Changing a nanobody against a DUF2007 domain-containing protein

The target is a DUF2007 domain-containing protein: MEEDVCGQGENLVVVFRAPDEFTANIVRGLLVGEDIPVVIESRQVAMYDGALTMGEGFWGNLVVPEQYAAAAKEIIRVYQEKQPIEPDD

The starting nanobody, numbered sequentially along its chain, is: DVQLVESGGGVVQPGGSLRLSCVASGYDFFLLEFGWYRQAPGKEREKVAHITFLDRTTYADSAKGRFTISRDESKNTVYLQMNSLRPEDTAAYYCRAYHPGLGLDYWGQGTLVTVSS

The predicted pose of the binder on its target:
């Protein structure tokens, strides 16, 4: 029951839900190119309790510090305006 | 798969101006970052200017205030406007396109700029 000092950490915000690794890397590259610190949090089983969930629209999250979230979302908005809509399988 | 074709080089007197063009094809232009680099004989290639996905620009100290990078997405073209040219600007100028997330990195063949009186 330790009260930790939470005020020191940056809040990380999910700015993009990537449907696959290729798309995650496209968007990460665009963010890196604008000097936005970004981390990919791939969806992976933190424990070995189940089979992989395959093929359904979500591979992982791109997260940035809160102070960069508005800039990141603008980049993502521009990217999404120019890409074709991908259908489900 | 990206092809980059530079043009606009030539011979110019000190104080003159040139505009270099780089036409990109073979990939989605808007996804790429672009840069202009130069290499004088016997020297290492150096970055001159860079432009990002959202048109944010940066310049080498040697170019700042004299050179301007820009792009025109409708023409798939990146430009380098060079003003107040000096003999030390003499070099082969190369266009670079890359995407760091995908590991894409492409170079043009270069265009020669000679500044001499």
């Amino acid at each position: 029951m330790e009260e930790d000092v939470c005020g020191q950490g940056e809040n990380l915000v999910v700015v993009f839900r990537a449907p696959d690794e290729f798309t995650a890397n496209i968007v990460r590259g665009l963010l890196v190119g604008e000097d936005i610190p970004v981390v990919i949090e791939s969806r992976q089983v933190a424990m070995y309790d189940g089979a992989l969930t395959m093929g359904e629209g979500f591979w992982g999250n791109l997260v940035v510090p809160e102070q960069y979230a508005a800039a990141a979302k603008e980049i993502i908005r521009v990217y999404q305006e120019k890409q074709p809509i991908e259908p489900d399988d | 798969d990206v092809q980059l074709v530079e043009s606009g080089g030539g011979v110019v007197q000190p104080g003159g101006s040139l505009r270099l063009s780089c036409v990109a094809s073979g990939y989605d232009f808007f996804l790429l970052e672009f840069g202009w680099y130069r290499q004088a004989p016997g020297k290492e290639r150096e970055k001159v200017a860079h432009i990002t996905f959202l048109d944010r620009t940066t310049y080498a100290d040697s170019a700042k205030g004299r050179f301007t990078i820009s792009r025109d997405e409708s023409k798939n073209t990146v430009y380098l406007q060079m003003n107040s040219l000096r003999p030390e600007d003499t070099a082969a100028y190369y266009c670079r396109a890359y995407h760091p997330g995908l590991g894409l990195d492409y170079w043009g063949q270069g265009t020669l700029v000679t500044v001499s009186s």

Every structure and binding outcome here comes from computation rather than experiment.

Q: How does P100N/G101W alter the way the binder is predicted to recognise the target?

A: Predicted recognition worsens against the starting baseline. In the binder's CDR3, P100 rests on target G29, while G101 grazes target N25, R28 and G29. The variant cannot be placed reliably, perhaps because tryptophan is too bulky so near the helix.

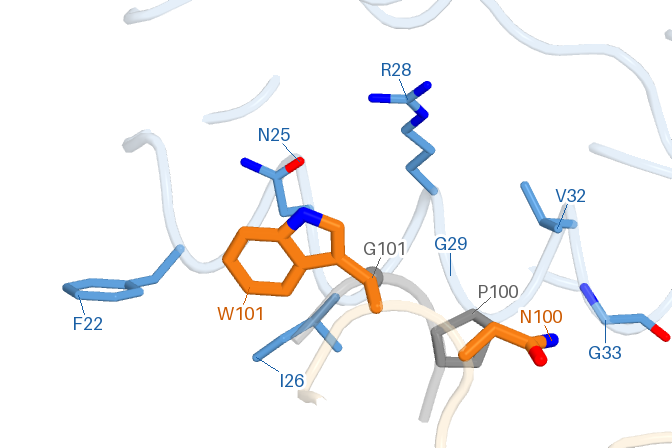
P100N/G101W is shown near target N25, R28 and G29, with old side chains gray, new ones orange and target residues blue. Dashes in these pictures mark polar contacts in a single prediction; only those that persist from model to model count as bonds in the text.

Q: Is predicted binding enhanced by F30M/T52K?

A: No, it is diminished. F30 in CDR1 lies against target K82, and T52 in CDR2 hydrogen-bonds to target E34. No dependable arrangement emerges for the variant. Lysine complements glutamate in charge but may be too long to replace threonine's close contact.

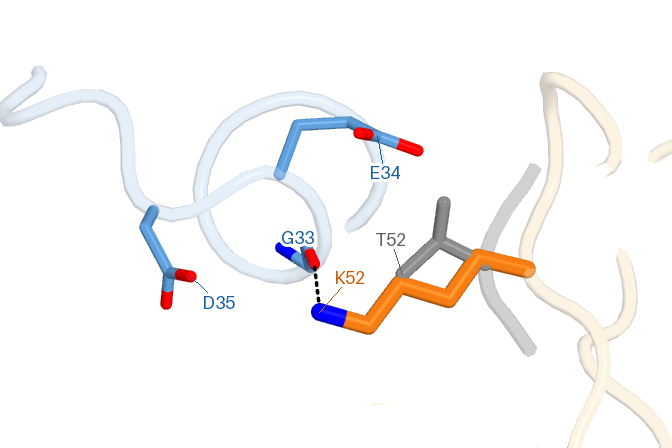
T52K is shown with target G33, E34 and D35.

Q: What is the computed binding consequence of F53H/G101K?

A: Greatly reduced binding is predicted. F53 in CDR2 nestles against target L30, I75, V78 and Y79, a hydrophobic patch that probably suits polar histidine poorly. The variant's placement is uncertain, and the CDR3 lysine may also contribute.

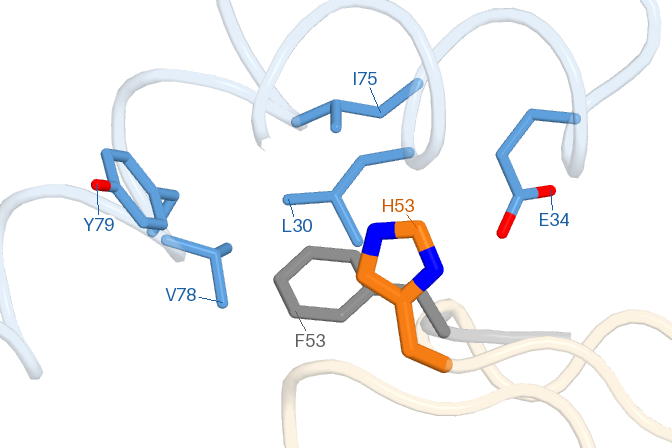
F53H is overlaid on the baseline pose, with target L30, I75, V78 and Y79.

Q: How does Y27F/F30N alter modelled recognition?

A: Modelled recognition worsens sharply. In CDR1, Y27 only brushes target F22, whereas F30 leans on target K82. Losing the latter ring seems likelier to matter than losing tyrosine's hydroxyl, but no trustworthy complex is available to check.

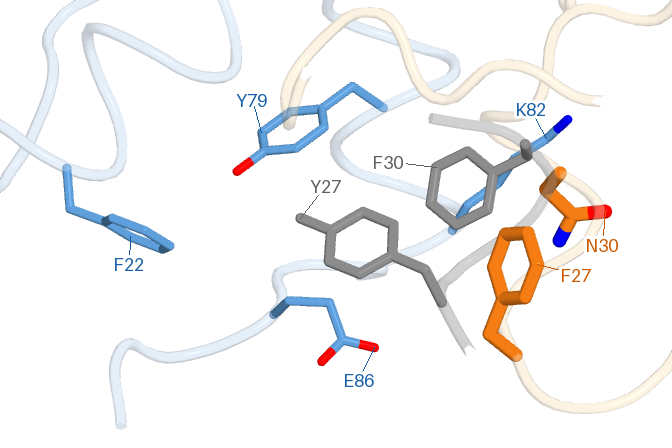
Y27F/F30N is shown with target F22, Y79 and K82.

Q: Does F30V/T52I enhance predicted binding?

A: No, it is greatly diminished, and the binding geometry is unresolved. Valine has less reach toward target K82, and isoleucine lacks the hydroxyl that could bond to target E34. Either loss might be responsible.

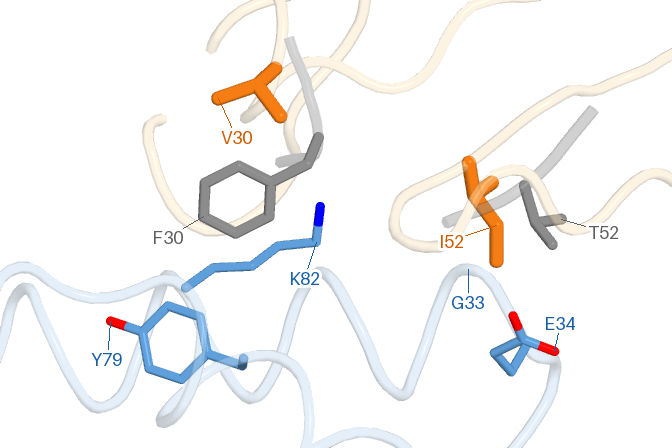
F30V/T52I is shown with target E34, Y79 and K82.

Q: What does D28P/E33N mean for expected binding?

A: Reduced binding is expected. In CDR1, D28 makes no lasting target contact, while E33 hydrogen-bonds to the backbone of target G33. The new contacts are uncertain: proline may distort the loop, or the shorter asparagine may miss that bond.

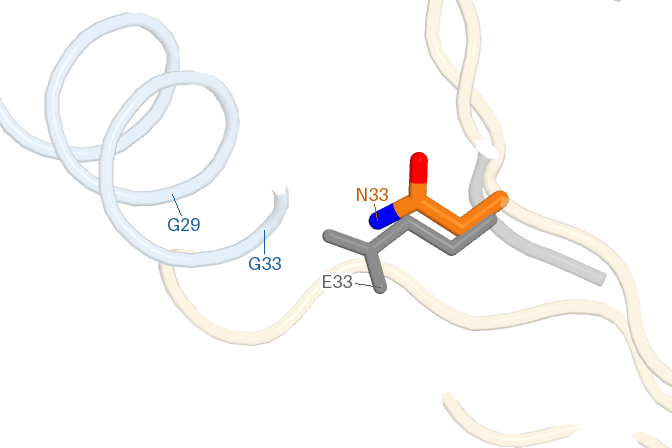
E33N is shown with target G29 and G33.

Q: How does F30D/G101R affect predicted recognition?

A: It becomes much worse, with no reliable placement. Aspartate could in principle pair with target K82, but it gives up phenylalanine's broad nonpolar surface. Arginine may also crowd the target helix around G29 or repel target R28.

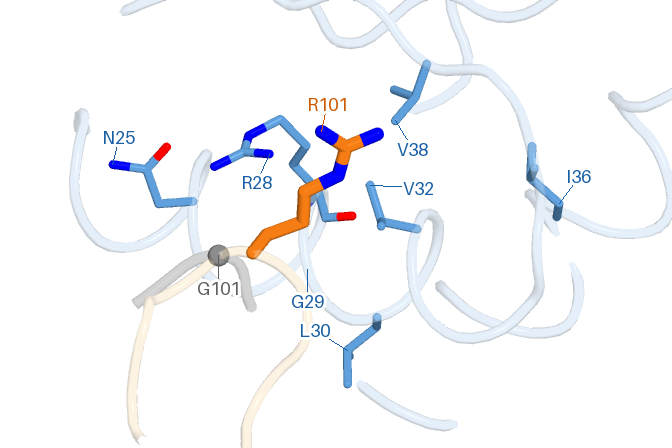
G101R is overlaid on the baseline pose, with target N25, R28, G29 and V32.

Q: Is modelled binding enhanced by R56Y/H99Y?

A: No, it falls steeply. R56 in CDR2 forms salt bridges with target E34 and D35 and hydrogen-bonds to the backbone of target G33. H99 in CDR3 bonds to the backbone of target I26. Tyrosine lacks arginine's charge and histidine's geometry, which may explain why no convincing complex emerges.

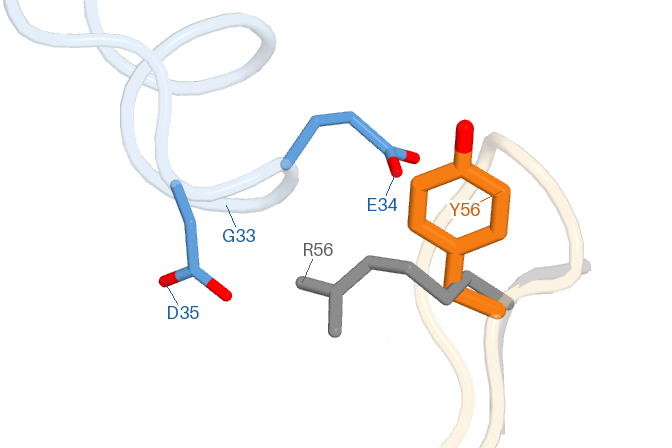
R56Y is overlaid on the baseline pose, with target G33, E34 and D35.

Q: What is the predicted binding consequence of L31F/L54M?

A: Greatly enhanced binding is predicted, and both changes enter the baseline. In CDR1, L31 contacts target L30 and Y79, whereas F31 meets target I26. In CDR2, M54 keeps leucine's backbone hydrogen bond to target E34 and its packing against target E34, I75 and V78. Flexible methionine may fit this surface better, or the ring may find a better partner, but neither change is tested alone. The gain comes despite binder framework R71 now lying near the similarly charged target K82.

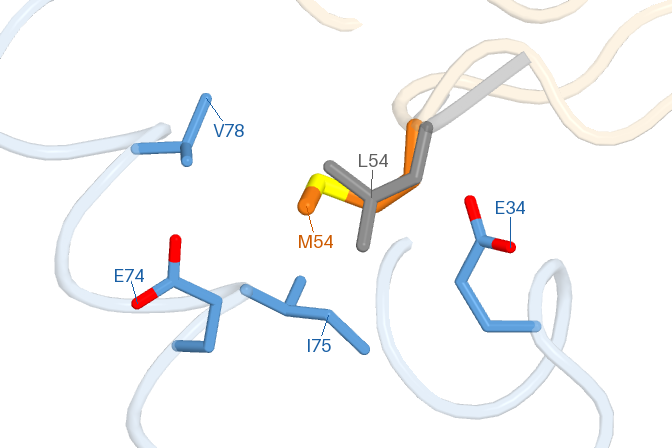
L54M is shown with target E34, I75 and V78.

Q: How does E33N/R56Q alter computed recognition?

A: Computed recognition worsens greatly. Binder residue 33 only skims the target before and after. Neutral Q56, however, loses the salt bridges to target E34 and D35 and the bond to target G33, while binder F53 loses its backbone bond to target E34. Disruption of this polar network is the likely cause.

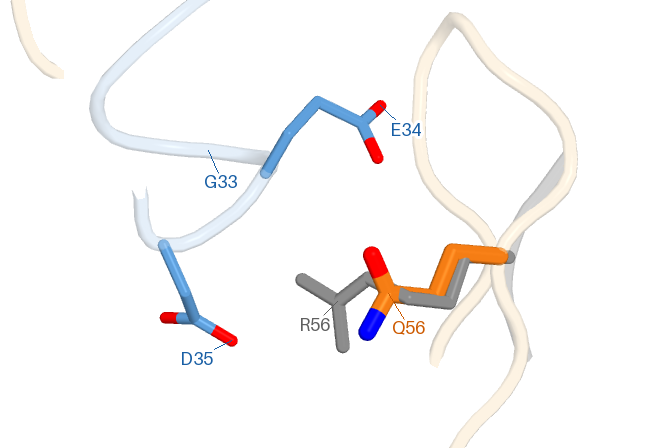
R56Q is shown with target G33, E34 and D35.

Q: Is predicted binding enhanced by H99T/G101N?

A: No, it is much diminished. Binder H99 bonds to the backbone of target I26 and lies against target I26, G29 and L30, whereas the shorter T99 keeps no stable contact. Binder N101 gains packing on target G29, apparently too little to compensate.

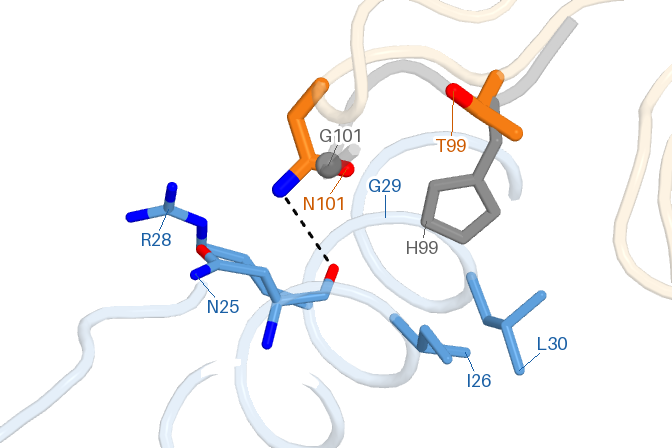
H99T/G101N is shown with target I26, G29 and L30.

Q: What follows from E33N/M54W for modelled binding?

A: Modelled binding is greatly reduced, and the variant has no well-defined position. Rigid tryptophan may not fit where methionine lies along target I75 and V78. E33N, beside target G33, also appears in two earlier setbacks and could share the blame.

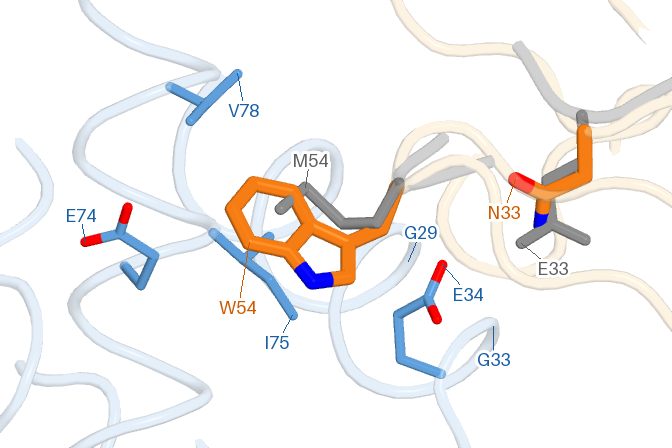
E33N/M54W is shown with target G33, E34, I75 and V78.

Q: How does E33Y/L102W alter predicted recognition?

A: It worsens sharply. Binder Y33 turns a light contact into packing on target L30 and G33, with a hydrogen bond to the backbone of target L30. In CDR3, L102 covers target F22, N25 and I26, while W102 keeps only F22 and I26. These contacts do not readily explain so large a drop.

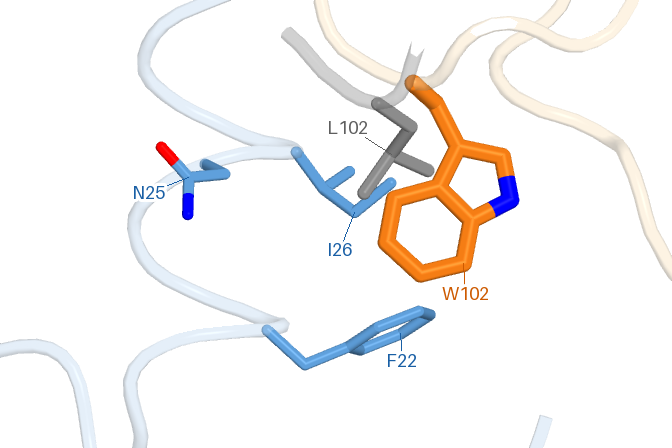
L102W is shown with target F22, N25 and I26.

Q: Is computed binding enhanced by F31I/P100A?

A: Yes, it is enhanced, and both changes join the baseline. Binder I31 meets target Y79 instead of target I26. A100 only grazes target G29 and V32, where proline rests on G29, and binder F53 loses a contact with target K82. The contacts leave the gain unexplained, though smaller side chains might let the loops settle more comfortably.

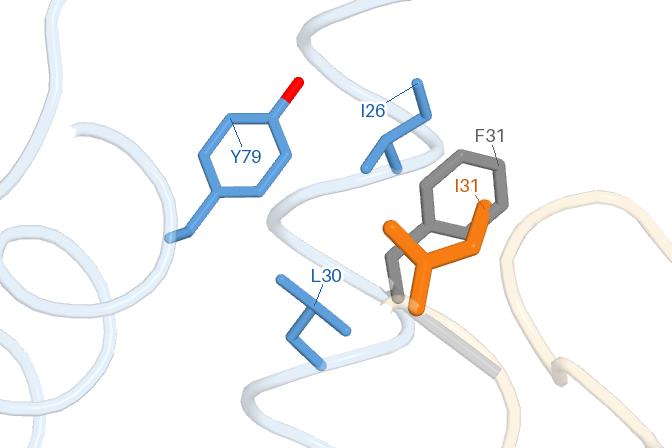
F31I is shown with target I26, L30 and Y79.

Q: What is the expected binding consequence of F30L/L102Y?

A: Reduced binding is expected. Binder F30 lies against target Y79 and K82, but leucine scarcely reaches K82. Binder Y102 keeps leucine's partners and adds a hydrogen bond to the backbone of target F22. Binder I31, F53 and A100 also gain contacts, so losing the ring at position 30 may outweigh several additions.

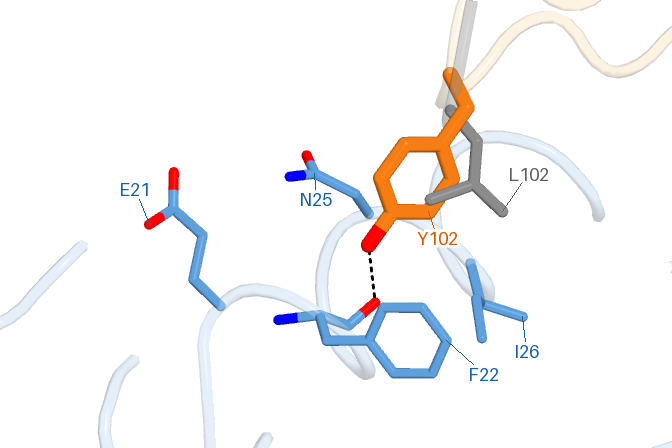
L102Y is shown with target F22, N25 and I26.

Q: How does M54Y/G101Q alter modelled recognition?

A: Modelled recognition worsens greatly. Binder Y54 retains methionine's contacts and adds a hydrogen bond to target E74. Binder Q101 presses against target N25, R28 and G29, which glycine only brushes. The added contacts do not account for the decline, though crowding or burial of polar groups could.

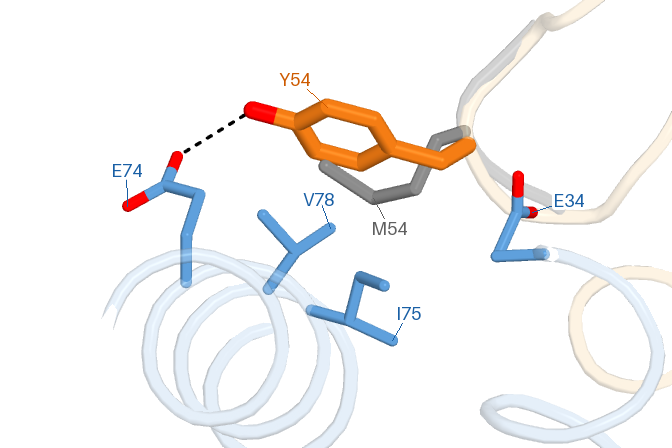
M54Y is shown with target E34, E74, I75 and V78.

The best design carries L31I/L54M/P100A and is predicted to bind far better than the start: DVQLVESGGGVVQPGGSLRLSCVASGYDFFILEFGWYRQAPGKEREKVAHITFMDRTTYADSAKGRFTISRDESKNTVYLQMNSLRPEDTAAYYCRAYHAGLGLDYWGQGTLVTVSS

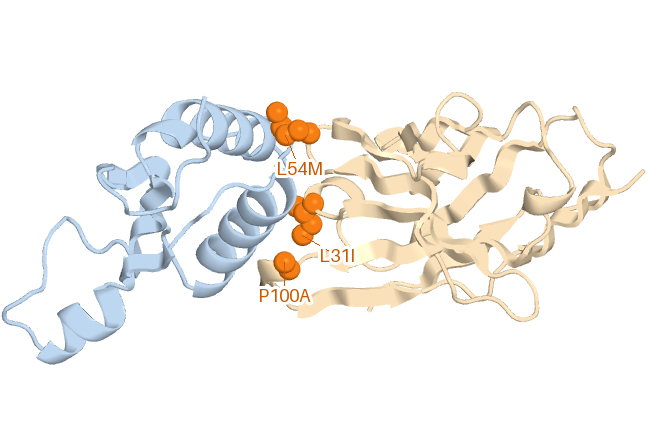
The final complex shows the target in pale blue and the binder in pale orange, with the L31I/L54M/P100A side chains as orange spheres.

The predictions favor a binder that meets target E34 and D35 with a small hydrogen-bonding T52 and a positive R56, and covers the hydrophobic patch around target I75 and V78 with an aromatic F53 and a flexible M54. They favor nonpolar F30 and I31 against target Y79, with framework E73 forming a salt bridge to target K82. Along the target helix from F22 to G29, the preferred CDR3 has a hydrogen-bonding H99, small A100 and G101, and an aliphatic L102.

Because the changes come in pairs, these preferences for single positions are inferences. The predictions disfavor variants that replace binder F30 or E33, remove the charge at 56, enlarge G101, or put large aromatic side chains at 54 or 102, even when new contacts appear.